# A minibinder for a DUF7352 domain-containing protein

The target is a DUF7352 domain-containing protein, or possibly one domain of it. The binding site spans a helix near its C-terminus and the neighboring strands and loops.

Target sequence: MRIVRYPLDVVDYQQVQPLWPGRILSVAPGRVEDAEAYKQHIDMWAVDDDPNRGDRLPPILGVWIVGTGNPIPAALIENDAMFHGTCVMKSGLVWHVFTAVIGHAENPKAEPAPVYSSVDDMVERIRARRGRPGIGE

The starting binder, a helical protein of 76 residues: GITFEGILEFLAVLIADYITDPDERADFQRLYAAVERQAARARRRGRVASDARHVYRQVRKILNPAERRQLRRAAQ

The predicted pose of the binder on its target:
């Protein structure tokens, strides 16, 4: 067993596929220089429980990062997510970190090829969700 | 001028503090990642200023007036 660091992006929800997370120990603001505060991540520390468990599929971990004063997402409650700590960032923003196992990988050797949407693609997707002012006429 | 760092800081604050719907947050998270990739490309190609202006204009299209004011302040 060993302790492993999983860097988290500062986003509302993300999925991480740790190899064999046993126990999540803590979260902390990532180490960055003051000039890099704008891109400061959060580190999640976990025990690597069983690296030799060849017949068990790795978990998929849902991670919720919630700002102080914001409503708790329904999905966080529905998944019975566990609280792991609060991070006060160099920017002064305050993040609360929750996780839950949401599933298991189907193929531990195959990492899905990342589908990278462009900025323009994501803008159009978000516009559609927010009520398509240019299209929904 | 307009910077990728200002745009990303604005998006991080918006995602963290203002967007409550999980599906909308996920879309904005993907936008954040796309902006990061664009910044890396722009740096390699020597097109940082022009790409930052393009990204600023695109992000602005999906914002309400209050959010647009916040973006303008952060991106400068």
């Amino acid at each position: 067993m060993r302790i492993v660091r999983y860097p988290l992006d500062v986003v509302d929800y993300q999925q991480v596929q740790p190899l064999w997370p046993g126990r999540i120990l803590s979260v902390a603001p990532g180490r960055v220089e003051d000039a890099e505060a704008y891109k400061q991540h959060i580190d999640m520390w976990a025990v690597d429980d069983d690296p030799n468990r060849g017949d068990r599929l790795p978990p998929i971990l849902g991670v919720w990062i919630v700002g102080t004063g914001n409503p708790i997402p329904a999905a966080l409650i529905e998944n019975d997510a566990m609280f792991h700590g609060t991070c006060v960032m160099k920017s002064g923003l305050v993040w609360h970190v929750f996780t839950a196992v949401i599933g298991h990988a189907e193929n531990p050797k195959a990492e899905p090829a990342p589908v990278y949407s462009s900025v323009d693609d994501m803008v159009e997707r978000i516009r559609a969700r927010r009520g398509r002012p240019g299209i929904g006429e | 001028g307009i910077t990728f760092e200002g745009i990303l800081e604005f998006l991080a604050v918006l995602i963290a503090d203002y967007i409550t719907d999980p599906d909308e947050r996920a879309d904005f998270q993907r936008l954040y990642a796309a902006v990061e990739r664009q910044a890396a490309r722009a740096r390699r190609r020597g097109r940082v200023a022009s790409d930052a202006r393009h990204v600023y204009r695109q992000v602005r299209k999906i914002l309400n007036p209050a959010e647009r004011r916040q973006l303008r302040r952060a991106a400068q």

At the outset, binder helices 2 and 3 lie against the target helix, where hydrophobic V119, M122, V123 and I126 sit beside positively charged R125, R127, R129 and R130. All structures and binding changes here are computational predictions, not experimental observations. Each trial alters the best binder so far, called the parent sequence, and is compared with it.

## Around the target helix

What do F28W and E36S, both in binder helix 2, do together? Predicted affinity increases. F28 lies against the target's I126 and R130, while W28 keeps only I126 as the binder repositions. Neither E36 nor S36 holds a contact here. The larger ring may fit better, or losing the acid may help, but the contacts do not settle it. Both substitutions are carried forward.

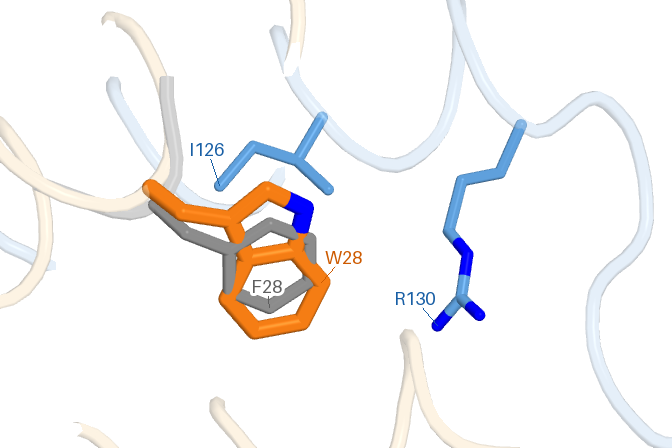
F28W beside target I126 and R130, with the old binder overlaid on the new pose, the old side chain gray, the new one orange and target residues blue. These views use one predicted model apiece and draw its polar contacts as dashes; some don't hold up in repeat predictions, and the text doesn't count them.

How does the binder respond to L31A, R43A and R45K in helix 2, with E67K in helix 4? The modelled interface deteriorates sharply, and the binder can no longer be placed reliably. In the parent sequence, L31 nestles among target V119, M122 and I126, and E67 forms a salt bridge with target R130; R43 and R45 have no lasting partner. Alanine probably leaves a hydrophobic gap and lysine may repel R130, though neither effect is isolated. The set is discarded.

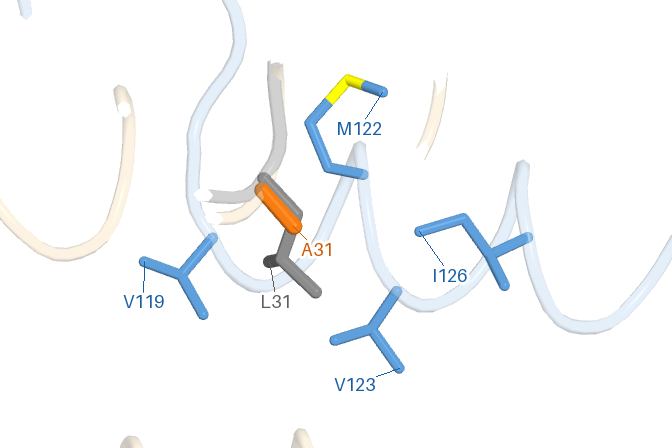
L31A with target V119, M122, V123 and I126, the variant overlaid on the parent's pose.

What follows from E24D and A33L in helix 2, with H54Y and I62T in helix 3? The combination is predicted to strengthen binding. Where A33 has no partner, L33 reaches target V10, V11 and W95. D24 moves the salt bridge from target R130 to R129, and Y54 keeps the hydrogen bond to target D120 while also resting against it. T62 gives up target R127 but retains V123, I126 and a backbone hydrogen bond to R130.

The binder settles differently: its Q58 leaves target D120, its A12 and I15 meet target L93, and its A16 meets target G92. Covering more hydrophobic surface plausibly helps, but no single substitution can be credited. All four join the parent sequence.

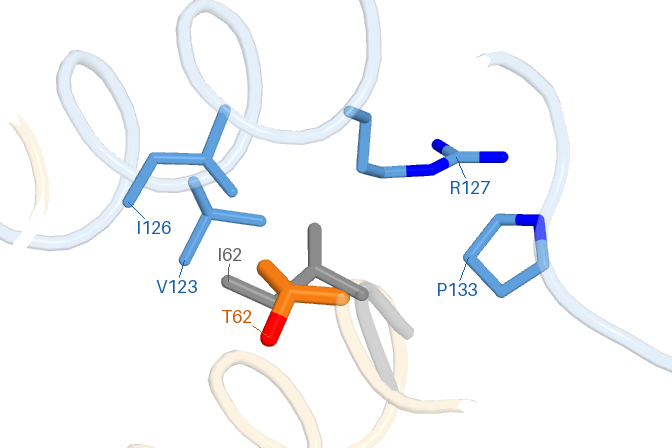
I62T with target V123, I126, R127 and P133, the old binder overlaid on the new pose.

## The middle of helix 2

What is the effect of Y32L with V35H? Predicted affinity falls steeply, and no dependable binding arrangement emerges. The parent's Y32 lies against target V10, L93 and W95 and hydrogen-bonds to Q40, whereas V35 only grazes target V119. Leucine has neither the ring nor the hydroxyl, a likely cost, although the bulkier, polar H35 could also interfere. Neither is kept.

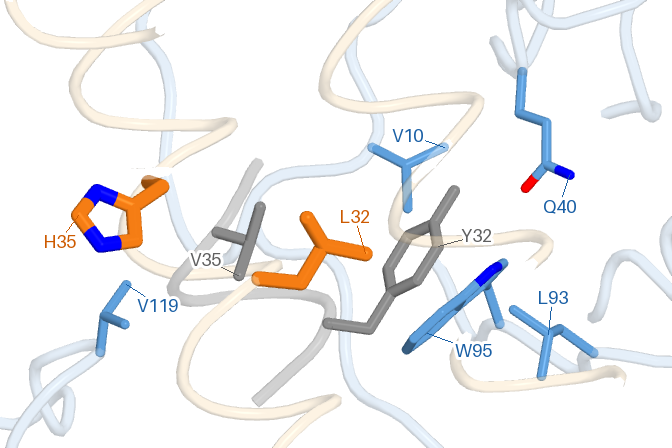
Y32L and V35H with target V10, Q40, L93, W95 and V119, the variant overlaid on the parent's pose.

How do Q29R and Y32F fare? The pair is computed to be unfavorable. F32 preserves the contacts with target V10, L93 and W95 but, lacking a hydroxyl, cannot bond to Q40. Like Q29, R29 touches target G67 and hydrogen-bonds to the T68 backbone, but it loses W95. Either loss could account for the decline, and the parent sequence stands.

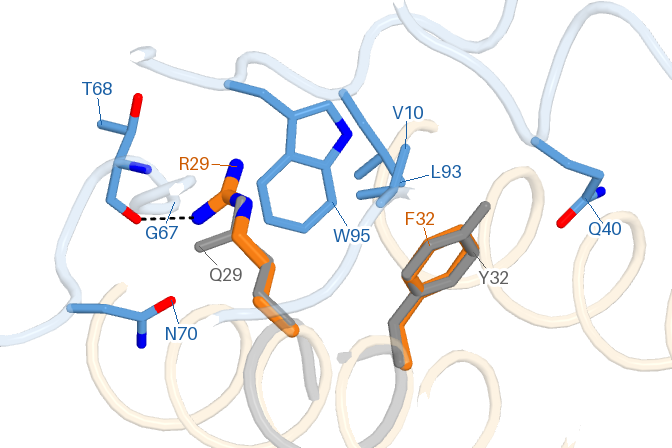
Y32F and Q29R among target V10, Q40, G67, T68, N70, L93 and W95.

What happens with L31I alone? Predicted affinity decreases greatly. I31 still meets target M122 and I126 but no longer V119, and a new contact between binder E5 and target K39 does not compensate. Isoleucine has the same composition as leucine but branches closer to the backbone, so this patch appears to need a particular shape as well as hydrophobicity. L31 stays.

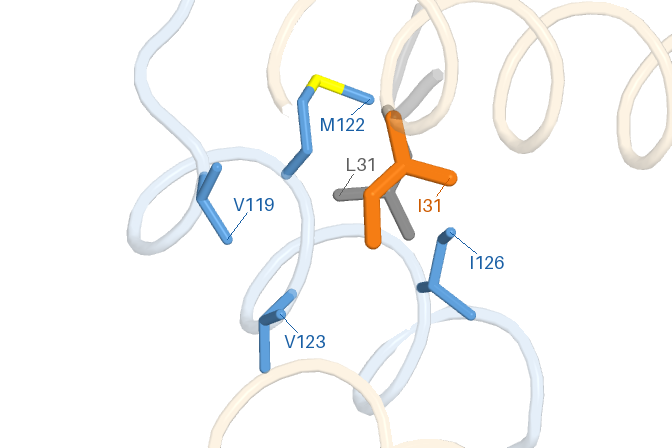
L31I beside target V119, M122, V123 and I126.

What comes of Y32K together with R37E? They are predicted to weaken binding severely. K32 holds none of the tyrosine's contacts. R37 has a salt bridge with target D12 and leans on Y116, while E37 merely brushes S117. The binder moves, and its helix 1 loses target G92 and L93. A charge on a hydrophobic patch and an acid facing an acid are both plausible causes. The pair is dropped.

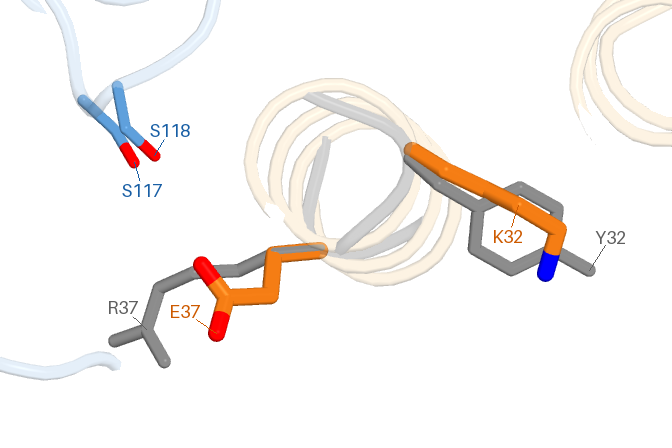
Y32K and R37E with target S117 and S118, the old binder overlaid on the new pose.

Where do R25Y and Q29M leave the design? Predicted affinity is essentially unchanged. R25 has no stable partner, and Y25 only skims target T68, L93 and V94. M29 loses the hydrogen bond to the target's T68 backbone, keeps G67 and W95, and adds L93; binder E9 also meets target Y38. The added contacts may offset the lost bond. The parent sequence is retained.

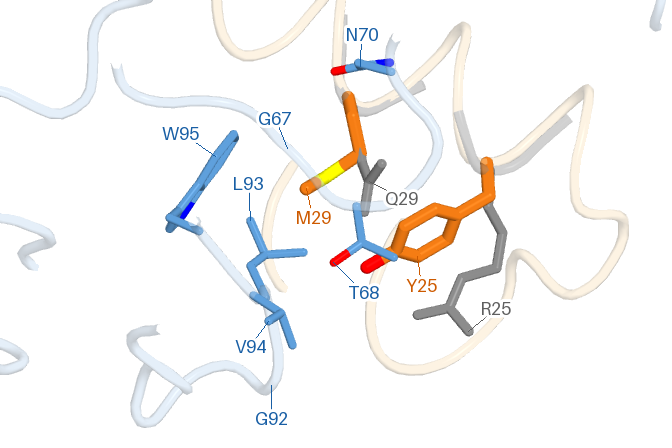
Q29M and R25Y near target G67, T68, N70, G92, L93, V94 and W95.

What does Y32R do by itself? The modelled interface deteriorates markedly. R32 keeps none of the tyrosine's partners, the binder shifts, and helix 1 again leaves target G92 and L93. This mirrors the Y32K trial with R37 intact, suggesting that a flexible, charged side chain cannot replace the ring against target V10, L93 and W95. Y32 remains.

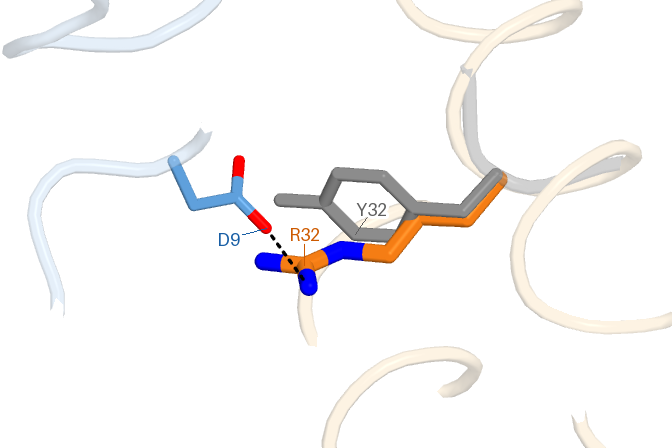
Y32R with target D9, the old binder overlaid on the new pose.

## Helices 1 and 4 and their surroundings

How does R68D, a charge reversal in helix 4, affect the complex? It is computed to be about neutral. R68 only flanks target I135 and E137, and D68 has no persistent contact, while binder K61 picks up target V123. Charge probably matters little at this peripheral position. The substitution is not adopted.

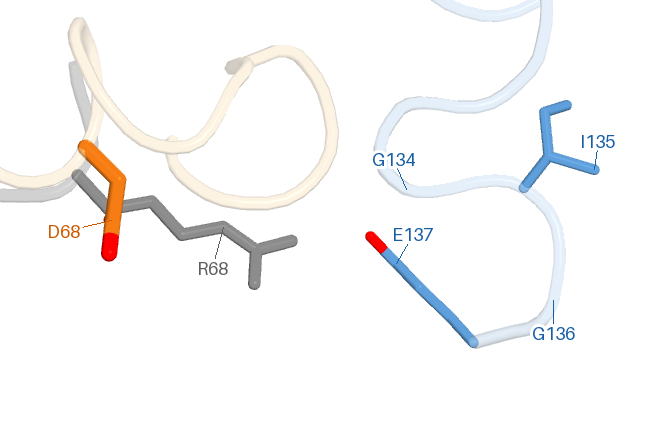
R68D near target G134, I135, G136 and E137.

What results from A12P, A26F, S36Q and R60E, spread over helices 1 to 3? Predicted affinity falls a long way, leaving the binder's placement uncertain. In the parent sequence, A12 touches target L93, A26 lies just beside the target's T68–N70 loop, S36 hydrogen-bonds to the backbone of target V10, and R60 has no partner. Proline could distort helix 1, and phenylalanine or glutamine could crowd places that suit small residues. The causes cannot be separated, and none of the four is kept.

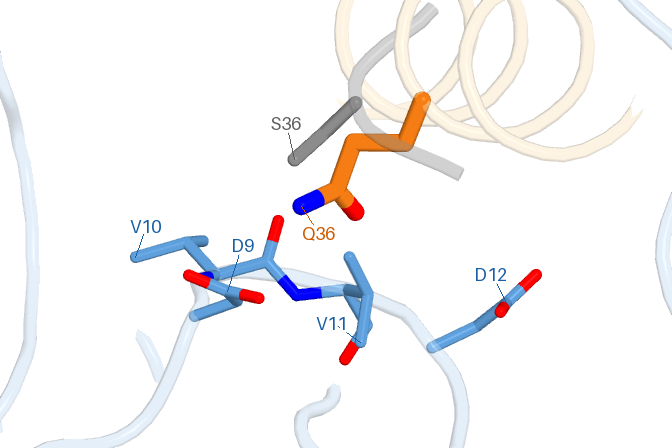
S36Q with target D9, V10, V11 and D12, the variant overlaid on the parent's pose.

How do A12G, D24K, Y32F and R68L compare with the parent sequence? Predicted affinity decreases. G12 makes only glancing contact with target S91 and L93, and K24 forfeits the salt bridge to target R129, whose charge it now shares. F32 keeps target L93 and W95 but loses V10 and Q40. L68 has no partner, and binder K61 gains target V123. Both trials containing Y32F lose the Q40 bond and decline, which suggests, without proving, that the hydroxyl matters. The set is left behind.

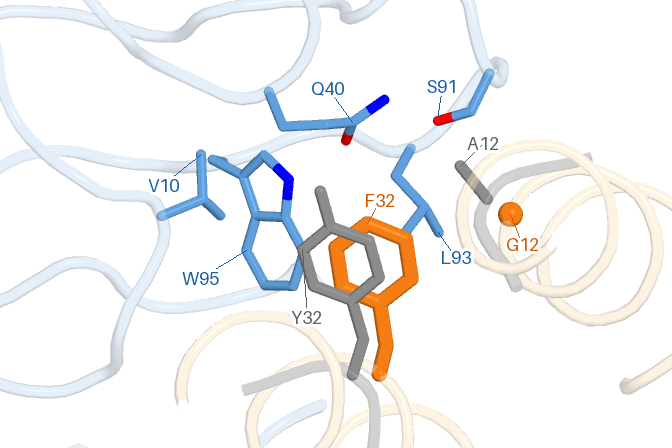
Y32F and A12G with target V10, Q40, S91, L93 and W95.

What is the effect of V13P in helix 1? Predicted affinity rises substantially. Neither valine nor proline has a sustained target contact, so the effect seems indirect. Binder E9 gains target Y38, Q29 gains a hydrogen bond to target N70, and R30 reaches target Y116, while V55 leaves target V119. Proline restricts the backbone and may adjust how helix 1 sits against the rest of the binder, though the contacts do not establish this. V13P enters the parent sequence.

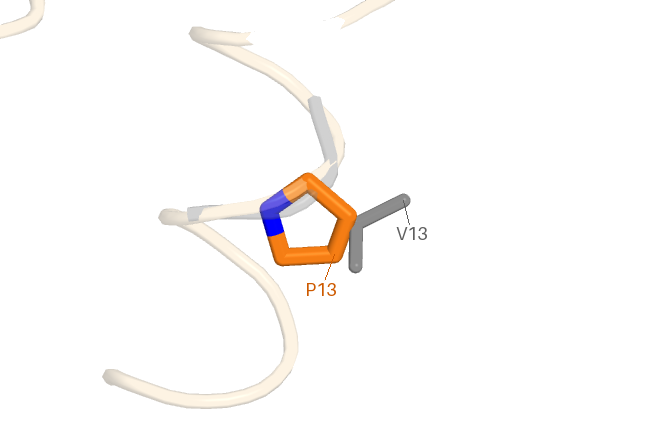
V13P, with no target residue near enough to be drawn.

## Polar side chains along helix 2

What happens when R37V is paired with V59Y in helix 3? The pair is computed to be highly unfavorable, with no well-defined complex. The parent's R37 now forms a salt bridge with target D12, hydrogen-bonds to the backbones of Y13 and P112, and rests against V11 and P114. Valine lacks the reach and polar groups for that role. V59 is only marginally near target V123, but a tyrosine there may add crowding. Both are discarded.

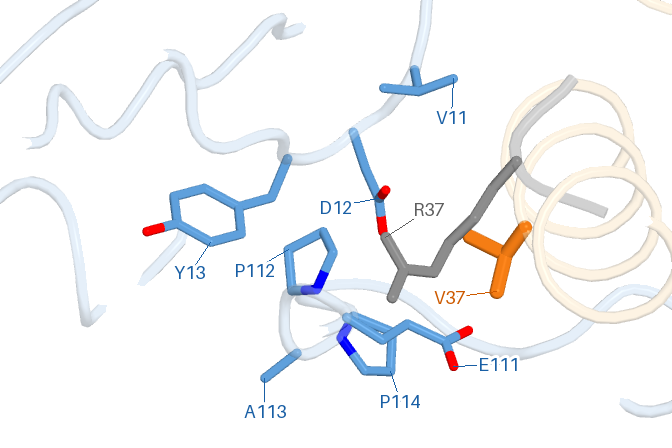
R37V with target V11, D12, Y13 and E111 to P114, the variant overlaid on the parent's pose.

How does the design fare with R30W and R44L? They are predicted to weaken binding considerably. W30 keeps the arginine's contacts with target N70, Y116 and M122, adds P71, and removes a positive charge near target R125. However, L44 loses the salt bridge to target E111, binder R43 loses its bridge to target D9, and binder A34 leaves target S118. The lost charge pairs may outweigh any local gain, or the bulky ring may itself unsettle the helix. The arginines stay.

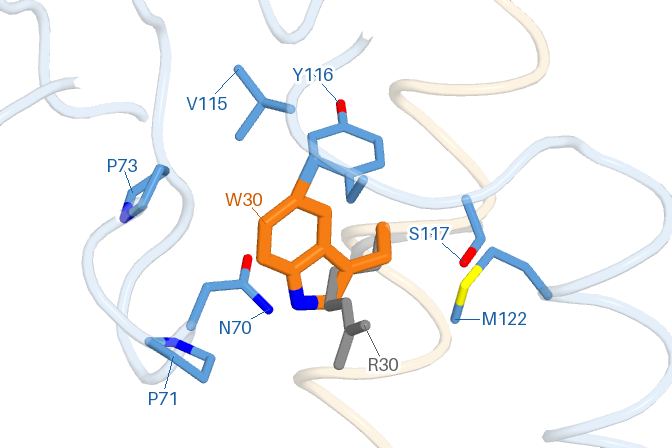
R30W among target N70, P71, P73, V115, Y116, S117 and M122.

What do A12I and Q29M do together? Predicted affinity decreases sharply. I12 contacts target S91 instead of L93, and M29 keeps target W95 but loses the hydrogen bonds to T68 and N70. Binder A16, R30 and Y32 lose target G92, Y116 and L93 respectively, although R37 gains Y116. Q29M is tolerated in the earlier trial with R25Y, so suspicion falls on the bulk of I12, but the N70 bond that Q29 has since acquired may also raise the cost. Neither is carried forward.

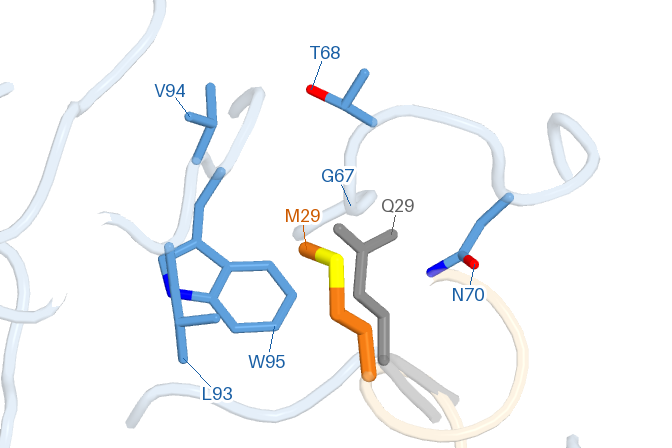
Q29M with target G67, T68, N70, L93, V94 and W95.

What follows from D27F, Q29L and R44H, with T62W in helix 3? The modelled interface deteriorates greatly. F27 touches target M122 and I126 but sacrifices the salt bridges to R125 and R129. L29 trades the hydrogen bonds to target T68 and N70 for contact with G67 and L93, and H44 loses target E111. W62 touches target V123 and bonds to its backbone, but loses I126 and R130.

As the binder shifts, L31 leaves target I126 and A34 leaves target S118, while E67 gains a bridge to target R132 and R30 moves away from target R125. The new hydrophobic contacts apparently cannot repay the lost polar ones, though the blame cannot be divided. The parent sequence stands.

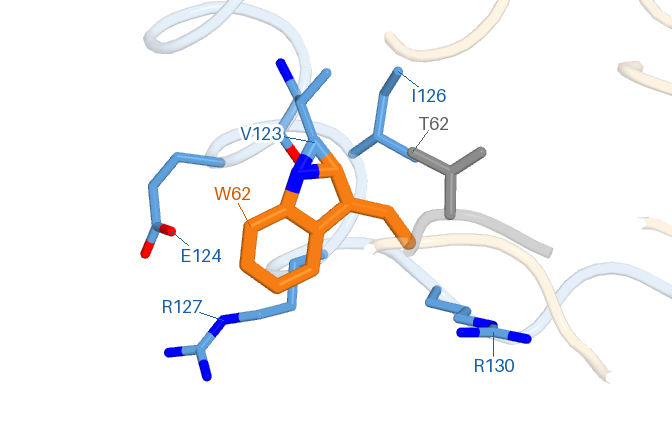
T62W beside target V123, E124, I126, R127 and R130.

## The whole interface

The best design carries V13P, E24D, F28W, A33L, E36S, H54Y and I62T. Its predicted affinity is far higher than the starting binder's, and its interface is modelled with confidence.

Its sequence: GITFEGILEFLAPLIADYITDPDDRADWQRLYLAVSRQAARARRRGRVASDARYVYRQVRKTLNPAERRQLRRAAQ

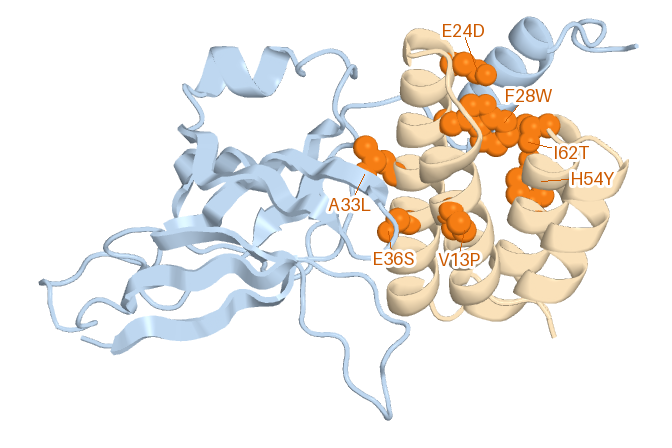
The final complex, with the target pale blue, the binder pale orange and side chains that differ from the start as orange spheres.

## What this target wants

The predictions favor a binder whose helix 2 spans two hydrophobic patches. Leucine at 31 fits target V119, M122 and I126, with W28 alongside. Tyrosine at 32 covers target L93 and W95 and bonds to Q40, with L33 against V10, V11 and W95. In helix 1, they favor proline at 13 and a small alanine at 12, next to target L93. Single substitutions support L31, Y32 and P13 directly; the other preferences rest on combined changes and modelled contacts.

Around these patches, the predictions favor complementary charges: binder D24, D27 and E67 facing target R125, R129 and R130, and binder R37, R43 and R44 facing target D12, D9 and E111. Binder Q29, S36, Y54 and T62 supply hydrogen bonds, while position 68 appears permissive.

They disfavor isoleucine at 31, a positive charge at 32, and combinations that enlarge the small residues at 12, 26 and 36 or give up the salt bridges for hydrophobic bulk.